A phenylalanine is the landmark of this site: a large, greasy aromatic side chain at the end of a helix, just before a loop, with acidic residues on the helices around it. It belongs to a DUF1127 domain-containing protein from Sedimentitalea, and the binder is a nanobody. No laboratory binding data enter this account; the structures and every effect described are computed.

Target sequence: MTHALTLPFEGLGLVHRLIAGFKAAQARRAAFNRAYAELQMLSDRELMEFGLHRSDLVDLARDQAEQA

Starting binder sequence: QVQLVESGGGVVQAGGSLRLSCAASGSIRDAYLAAWYRQAPGNVRRLVAAISGGGRIINYEDSVRGRFTISRDNAENTVSLQMNSLKPEDTAIYYCNVLAYSDSSGRLTTSWGQGTQVTVSS

Here is the predicted structure of the unmutated complex.
Amino acid sequence: MTHALTLPFEGLGLVHRLIAGFKAAQARRAAFNRAYAELQMLSDRELMEFGLHRSDLVDLARDQAEQA
Amino acid sequence: QVQLVESGGGVVQAGGSLRLSCAASGSIRDAYLAAWYRQAPGNVRRLVAAISGGGRIINYEDSVRGRFTISRDNAENTVSLQMNSLKPEDTAIYYCNVLAYSDSSGRLTTSWGQGTQVTVSS
């Protein structure tokens, strides 16, 4: 019932987890934006050489971002 | 710059298997795409298989789908191509390739290996 002993600690831990989650989401968004911008600089010819269509680039950028 | 060295090529009878390996001199974790290409005598180099940086997106040339499997191991800095049910028409020089950001050029660029010969006899 009472977590008063651990409330500041658990509250602090929750805040750290929320901040860590926000920073992770922000890092993934930044990685996506970078990857997408870099992929968009490829020409249609370069994309075709990899068997890619320009519509595939969102998925590639998302895949790269999920490694962040 | 990532340097790539292919290995695993050789001579094999039709119906046999080979596993090609591509060793990278640096981390391939930042490579957006890794791929195997092949070039048969008198023909242009063509894509065989490609795999995305995270491994979630994989594409194959129709003629190899179901027989070949591309994989990558970012911890070992390798890209592999398992080739099963080999046919004489699979005879070619196989090249490994990665697409990665180059600080010096400010854009994505490709790095190629030297190639490894695969010969499938009937």

Residues are numbered sequentially along each chain, not by an antibody scheme. The phenylalanine is target F50. In the starting model, binder L33, L47, N97, L99 and T110 pack against it. Binder Y32 lies along target A35, E38, L39 and Q64 and hydrogen-bonds to E38. The second binding loop, CDR2, gathers around target D63 and E66. Each trial below makes its changes on the running best and is compared with it.

Trial 1 is S52D + I57V, both in CDR2. S52 hydrogen-bonds to target D63, and I57 packs on D59 and L60. Here is the predicted call for S52D + I57V: binding is down. The running best stays as it is. The model gives no reliable placement for the new side chains, but D52 would probably bring a negative charge towards the negative D63.

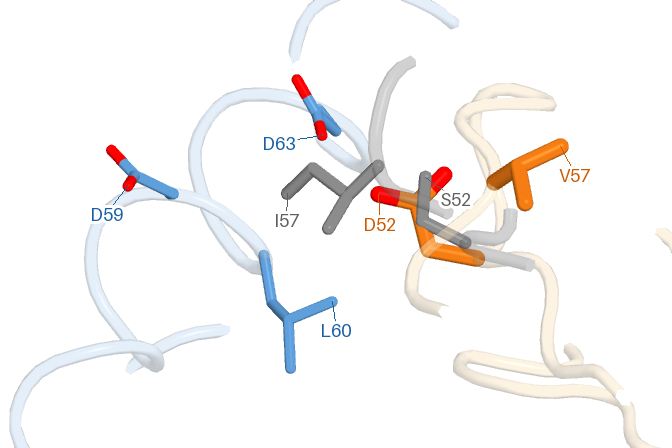
Close-up of S52D + I57V near target D59, L60 and D63, with the old side chains gray, the new ones orange and the target's residues blue. The close-ups each come from a single predicted structure, whose polar contacts are dashed; some don't hold up in repeat predictions, and the text doesn't count them.

Trial 2 is Y32G + L33F in CDR1. Y32 has the broad contact and the E38 hydrogen bond described above, while L33 packs on F50. If we introduce Y32G + L33F, what the model says we will see is far looser binding. The running best is unchanged. The new contacts can't be read with confidence; a likely reason is that glycine has no side chain with which to replace the tyrosine's.

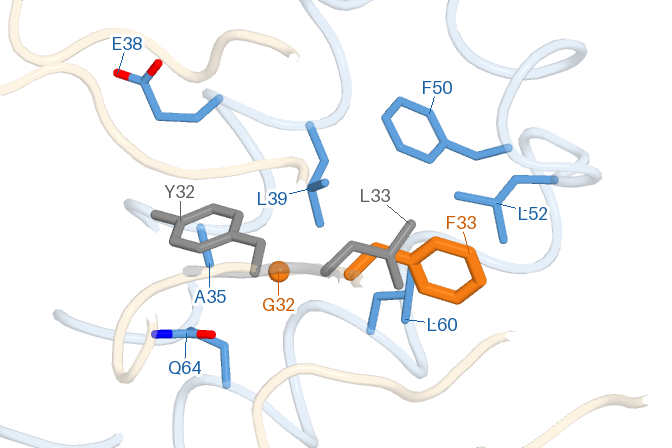
Close-up of Y32G + L33F, with target A35, E38, L39, F50, L52, L60 and Q64.

Trial 3 is Y32H + L99E. The same tyrosine changes again, this time with L99 of CDR3, which packs on F50. Logged Y32H + L99E. Predicted affinity for the target: much worsened. Neither change is carried forward. The modelled pose is too uncertain to interpret, though a charged glutamate is plausibly a poor partner for the greasy F50.

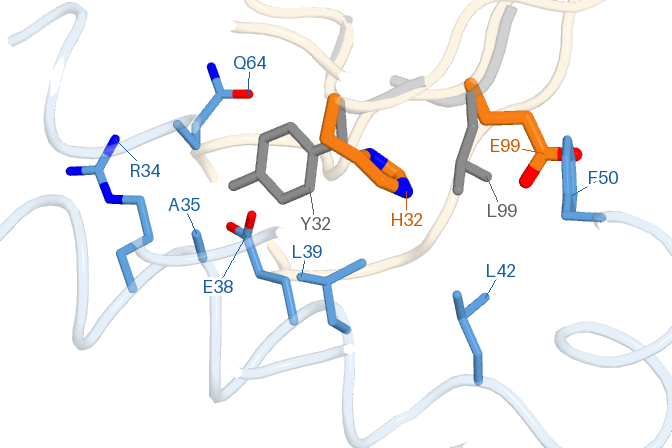
Close-up of Y32H + L99E, laid onto the earlier design's pose, with target R34, A35, E38, L39, L42, F50 and Q64.

Trial 4 is R56K + G106Q. In CDR2, R56 forms salt bridges with target D63 and E66, packs on both and makes a backbone hydrogen bond to D63. In CDR3, G106 only grazes M41. Binding to the target after R56K + G106Q: improved, tentatively, as a prediction. Both changes join the running best. K56 keeps the backbone bond, the packing on D63 and the salt bridge with E66, and the backbone of G53 gains a bond to Q67. Q106 still only grazes M41. Lysine preserves the positive charge, but the contacts don't show why the pair does better.

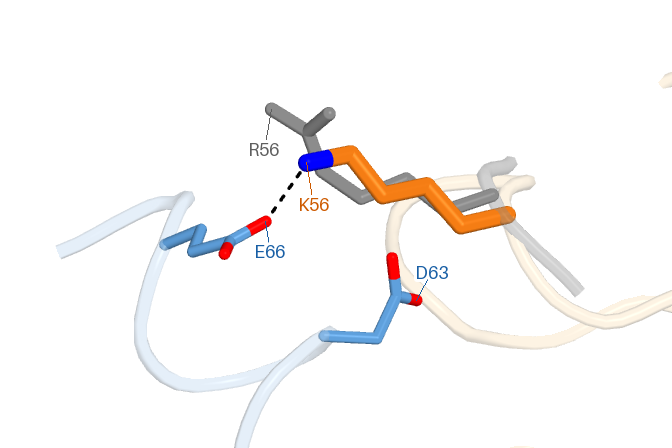
Close-up of R56K beside target D63 and E66.

Trial 5 is R29A + R107E. R29, in CDR1, packs on target Q67, bonds to that residue's backbone through its side chain, and bonds to Q64 through its own backbone. R107, in CDR3, has a salt bridge with E46. Here is the predicted call for R29A + R107E: binding is up. Both changes are carried forward. A29 keeps only the backbone bond to Q64, E107 merely brushes M41, and Y101 now packs on M41 as well as E38. More contacts are lost than gained, so the contacts leave this improvement unexplained.

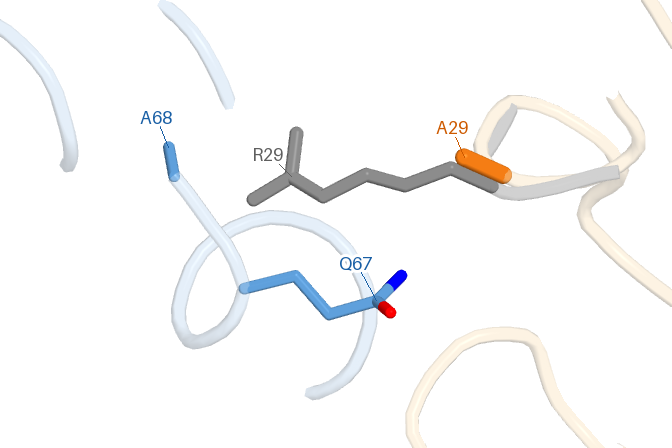
Close-up of R29A near target Q67 and A68.

Trial 6 is Y101R + L108V, both in CDR3. Y101 packs on target E38 and M41; L108 packs on E38 and L42. If we introduce Y101R + L108V, what we will see, by prediction, is far looser binding. The running best stands. V108 keeps its partners, but R101 now sits close to target R34, a likely clash of like charges. Bonds from G55 to D63 and from N59 to the backbone of F50 also disappear, as does K56's packing on D63.

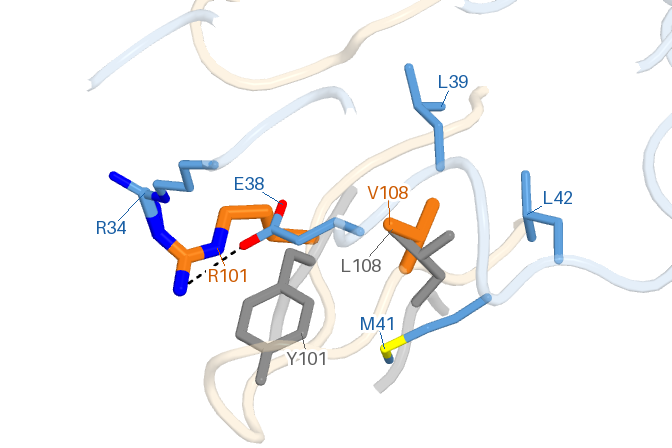
Close-up of Y101R + L108V, with target R34, E38, L39, M41 and L42.

Trial 7 is L108N + T110Q. L108 is the leucine just described, and T110, also in CDR3, has no steady contact in the running best. Logged L108N + T110Q. Predicted affinity for the target: improved. Both changes are adopted. N108's side chain hydrogen-bonds to the backbone of E38 while still packing on L42, and Q110 packs on F50. The new polar bond may help, although L33 loses L60, N97 loses its packing on F50, and D103 comes near the like-charged E38.

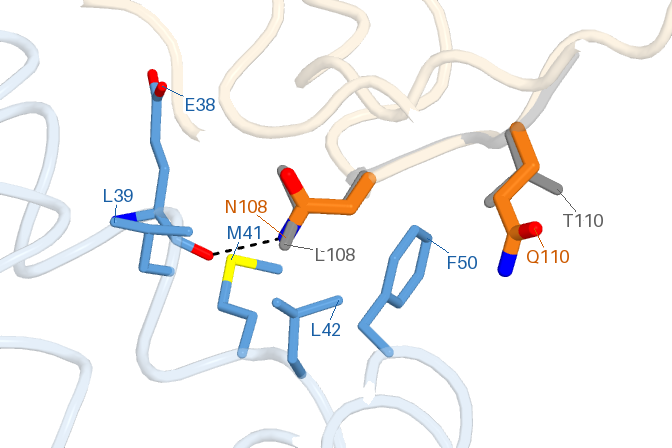
Close-up of L108N + T110Q around target E38, L39, M41, L42 and F50.

Trial 8 is A50F + Q110M. The binder's A50, in CDR2, only grazes the target's F50, while Q110 packs on it. Binding to the target after A50F + Q110M: strongly reduced, tentatively, in the model. The running best is kept. The binder's new phenylalanine packs on target F50 and L52, and M110 also packs on F50. Yet N59 loses its bonds to the backbone of F50 and G51, and G55 loses D63. The added bulk at position 50 may be what disturbs CDR2.

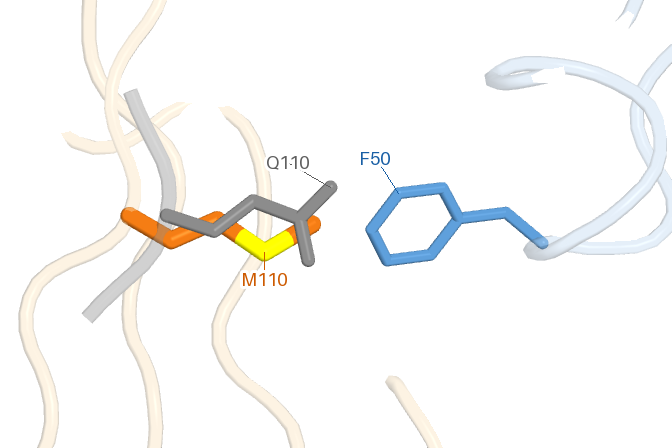
Close-up of Q110M against target F50.

Trial 9 is L33Q + G54S. L33 packs on target F50 and L52, and G54 makes a backbone bond to D63. Here is the predicted call for L33Q + G54S: binding is sharply down. Neither change is retained. Q33 bonds to the backbone of F50, and S54 adds a side-chain bond to D63 and packing on Q67. Meanwhile A35 and L47 lose their packing on F50. Polar Q33 is probably a poor substitute for a greasy leucine here.

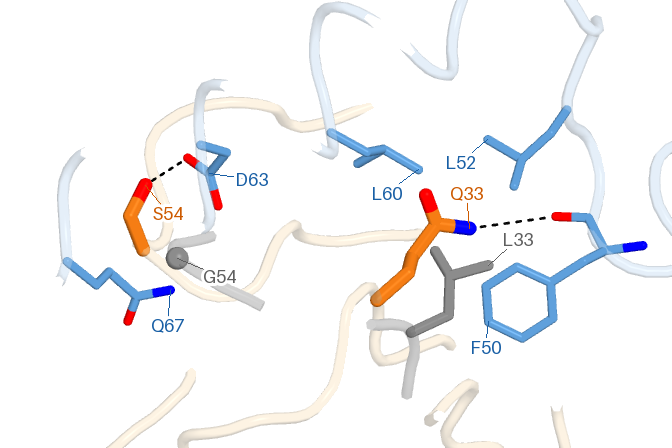
Close-up of L33Q + G54S, with target F50, L52, L60, D63 and Q67.

Trial 10 is L33F + Y101F. L33 packs on F50 and L52; Y101 packs on E38 and M41. If we introduce L33F + Y101F, what the prediction says we will see is far looser binding. The running best remains. F33 reaches F50, L52 and L60, while F101 packs on E38 and L42. N108 loses its bond to E38's backbone, and G55 its bond to D63. The larger ring at 33 may fit less well, despite touching more.

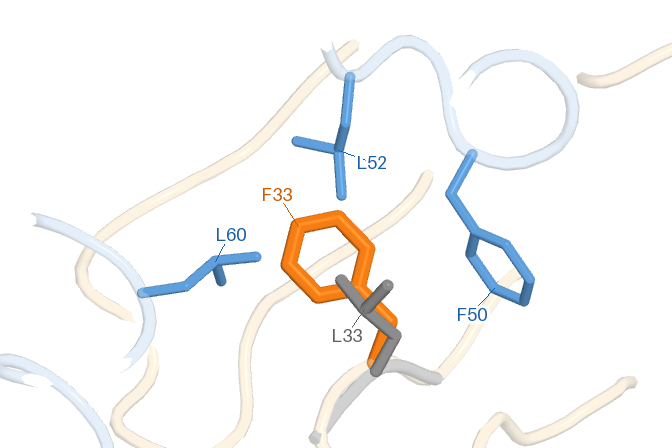
Close-up of L33F with target F50, L52 and L60.

Trial 11 is S52P + G55T in CDR2. S52's side chain and G55's backbone both hydrogen-bond to D63. Logged S52P + G55T. Predicted affinity for the target: much worsened. The changes are set aside. No dependable pose shows the new contacts, but proline's side chain cannot make the hydrogen bond that serine's does.

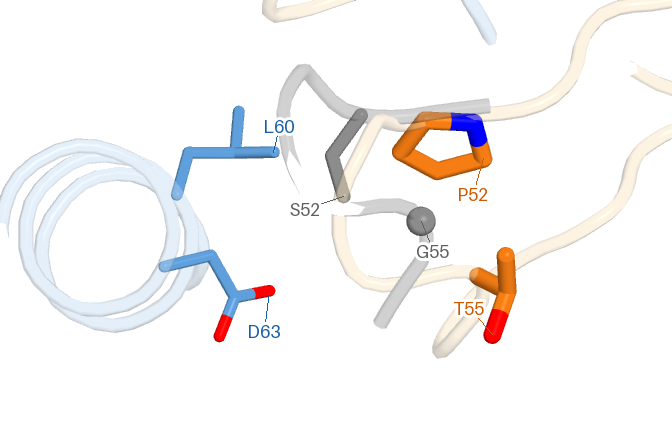
Close-up of S52P + G55T near target L60 and D63.

Trial 12 is K56R + Q110T, which restores the starting residues at both positions. K56 packs on D63 and has a salt bridge with E66; Q110 packs on F50. Binding to the target after K56R + Q110T: strongly reduced, tentatively, by prediction. Lysine and glutamine stay. R56 packs on D63 and E66 and regains a backbone bond to D63, but its salt bridge is absent, and T110 has no steady contact. Losing that charge pairing may matter, though the two changes can't be separated.

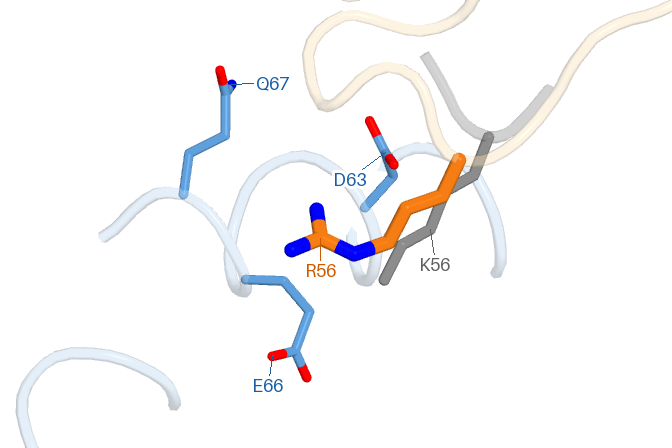
Close-up of K56R with target D63, E66 and Q67.

Trial 13 is L33E + Q106N. L33 packs on F50 and L52, while Q106 just grazes M41. Here is the predicted call for L33E + Q106N: binding is sharply down. The running best holds. The new side chains can't be placed reliably; a charged residue facing F50 and L52 is the likelier problem.

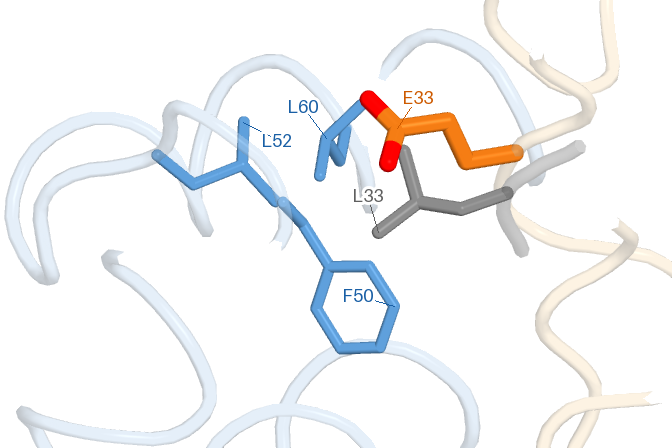
Close-up of L33E with target F50, L52 and L60.

Trial 14 is N97D + Y101V in CDR3. N97 only grazes F50, and Y101 packs on E38 and M41. If we introduce N97D + Y101V, what we will see, in the model's view, is far looser binding. Neither change is carried on. D97 packs on F50, and V101 touches E38 and L42 but no longer M41. Bonds from G55 and N59 vanish, along with L47's packing on F50. Valine's smaller, non-aromatic side chain may be a poor stand-in for tyrosine.

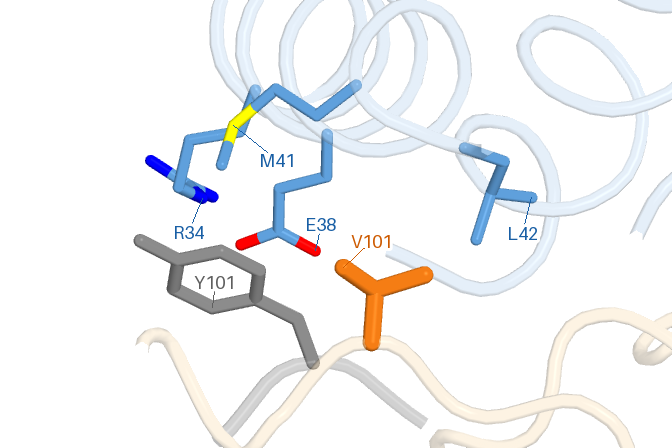
Close-up of Y101V with target R34, E38, M41 and L42.

Trial 15 is S52R + K56D in CDR2. S52 bonds to D63; K56 packs on D63 and pairs with E66. Logged S52R + K56D. Predicted affinity for the target: much worsened. The running best is untouched. The contacts can't be resolved, but D56 would exchange attraction to E66 for probable repulsion.

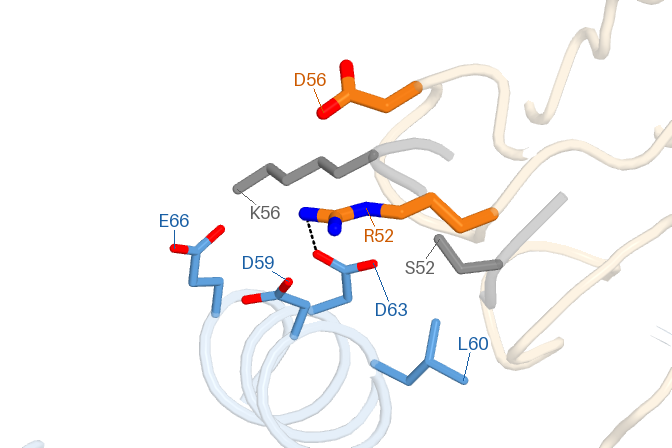
Close-up of S52R + K56D with target D59, L60, D63 and E66.

Trial 16 is A35N + G54A. A35, in CDR1, packs on F50, and G54 bonds to D63 through its backbone. Binding to the target after A35N + G54A: strongly reduced, tentatively, as computed. Both positions keep their residues. N35 still packs on F50, and A54 keeps its bond while adding packing on D63 and Q67. However, G53 loses its bond to Q67 and G55 its bond to D63. Even a small added side chain at 54 may crowd this loop.

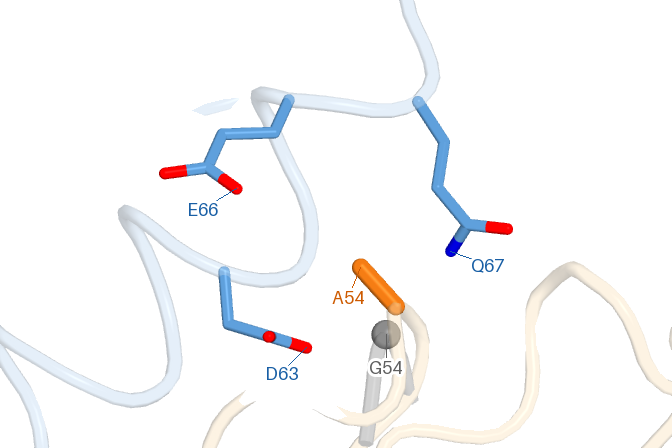
Close-up of G54A beside target D63, E66 and Q67.

Trial 17 is G54D + N108I. G54 makes the backbone bond to D63; N108 bonds to E38's backbone and packs on L42. Here is the predicted call for G54D + N108I: binding is sharply down. The running best stays in place. No confident contacts emerge, but isoleucine cannot make asparagine's side-chain hydrogen bond, and D54 would add a negative charge near D63.

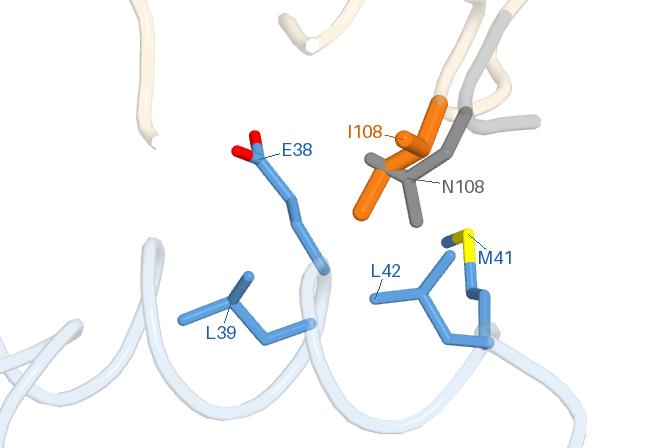
Close-up of N108I with target E38, L39, M41 and L42.

Trial 18 is G53I + N59D in CDR2. G53's backbone bonds to D63 and Q67, and N59's side chain bonds to the backbone of F50 and G51. If we introduce G53I + N59D, what the model expects us to see is far looser binding. Neither change is accepted. I53 packs on D63, Q64 and Q67 but loses both backbone bonds, and D59 only grazes its old partners. Lost hydrogen bonding probably outweighs the added packing.

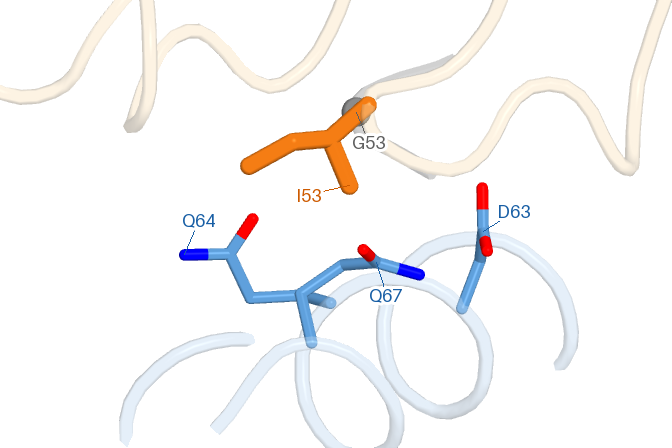
Close-up of G53I with target D63, Q64 and Q67.

The overall best is therefore the design from trial 7, carrying R56K, G106Q, R29A, R107E, L108N and T110Q. Its predicted binding is far better than the start's.

Final binder sequence: QVQLVESGGGVVQAGGSLRLSCAASGSIADAYLAAWYRQAPGNVRRLVAAISGGGKIINYEDSVRGRFTISRDNAENTVSLQMNSLKPEDTAIYYCNVLAYSDSSQENTQSWGQGTQVTVSS

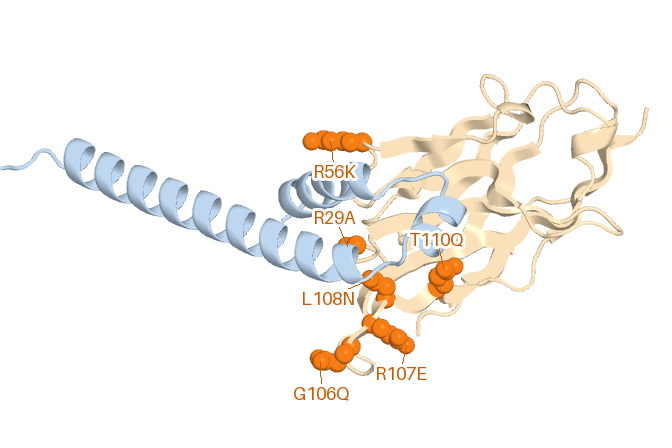
The whole final complex, with the target pale blue, the binder pale orange, and the side chains that differ from the start shown as orange spheres.

What do the predictions favor against this target? Around F50, they favor greasy side chains of the right size: leucine at 33 and 99, with small A35 alongside. Phenylalanine, glutamine and glutamate at 33 all accompany large losses, though always with a second change. Q110 also suits F50, at least alongside N108.

Facing E38, the predictions favor tyrosine at both 32 and 101; no replacement tried at either does well. Asparagine at 108 offers a polar bond to E38's backbone while still touching L42.

Around D63 and E66, they favor S52, a positive lysine at 56, and glycines at 53, 54 and 55, whose backbones bond to D63. N59 anchors the loop to the backbone of F50 and G51. Avoid negative charge facing these acids, and be wary of side chains on the glycines: extra contacts there do not bring better predicted binding.

Every trial pairs two changes, so these lessons describe combinations more surely than single residues. The gains with A29, E107 and Q106 are useful leads, but their contacts don't explain them.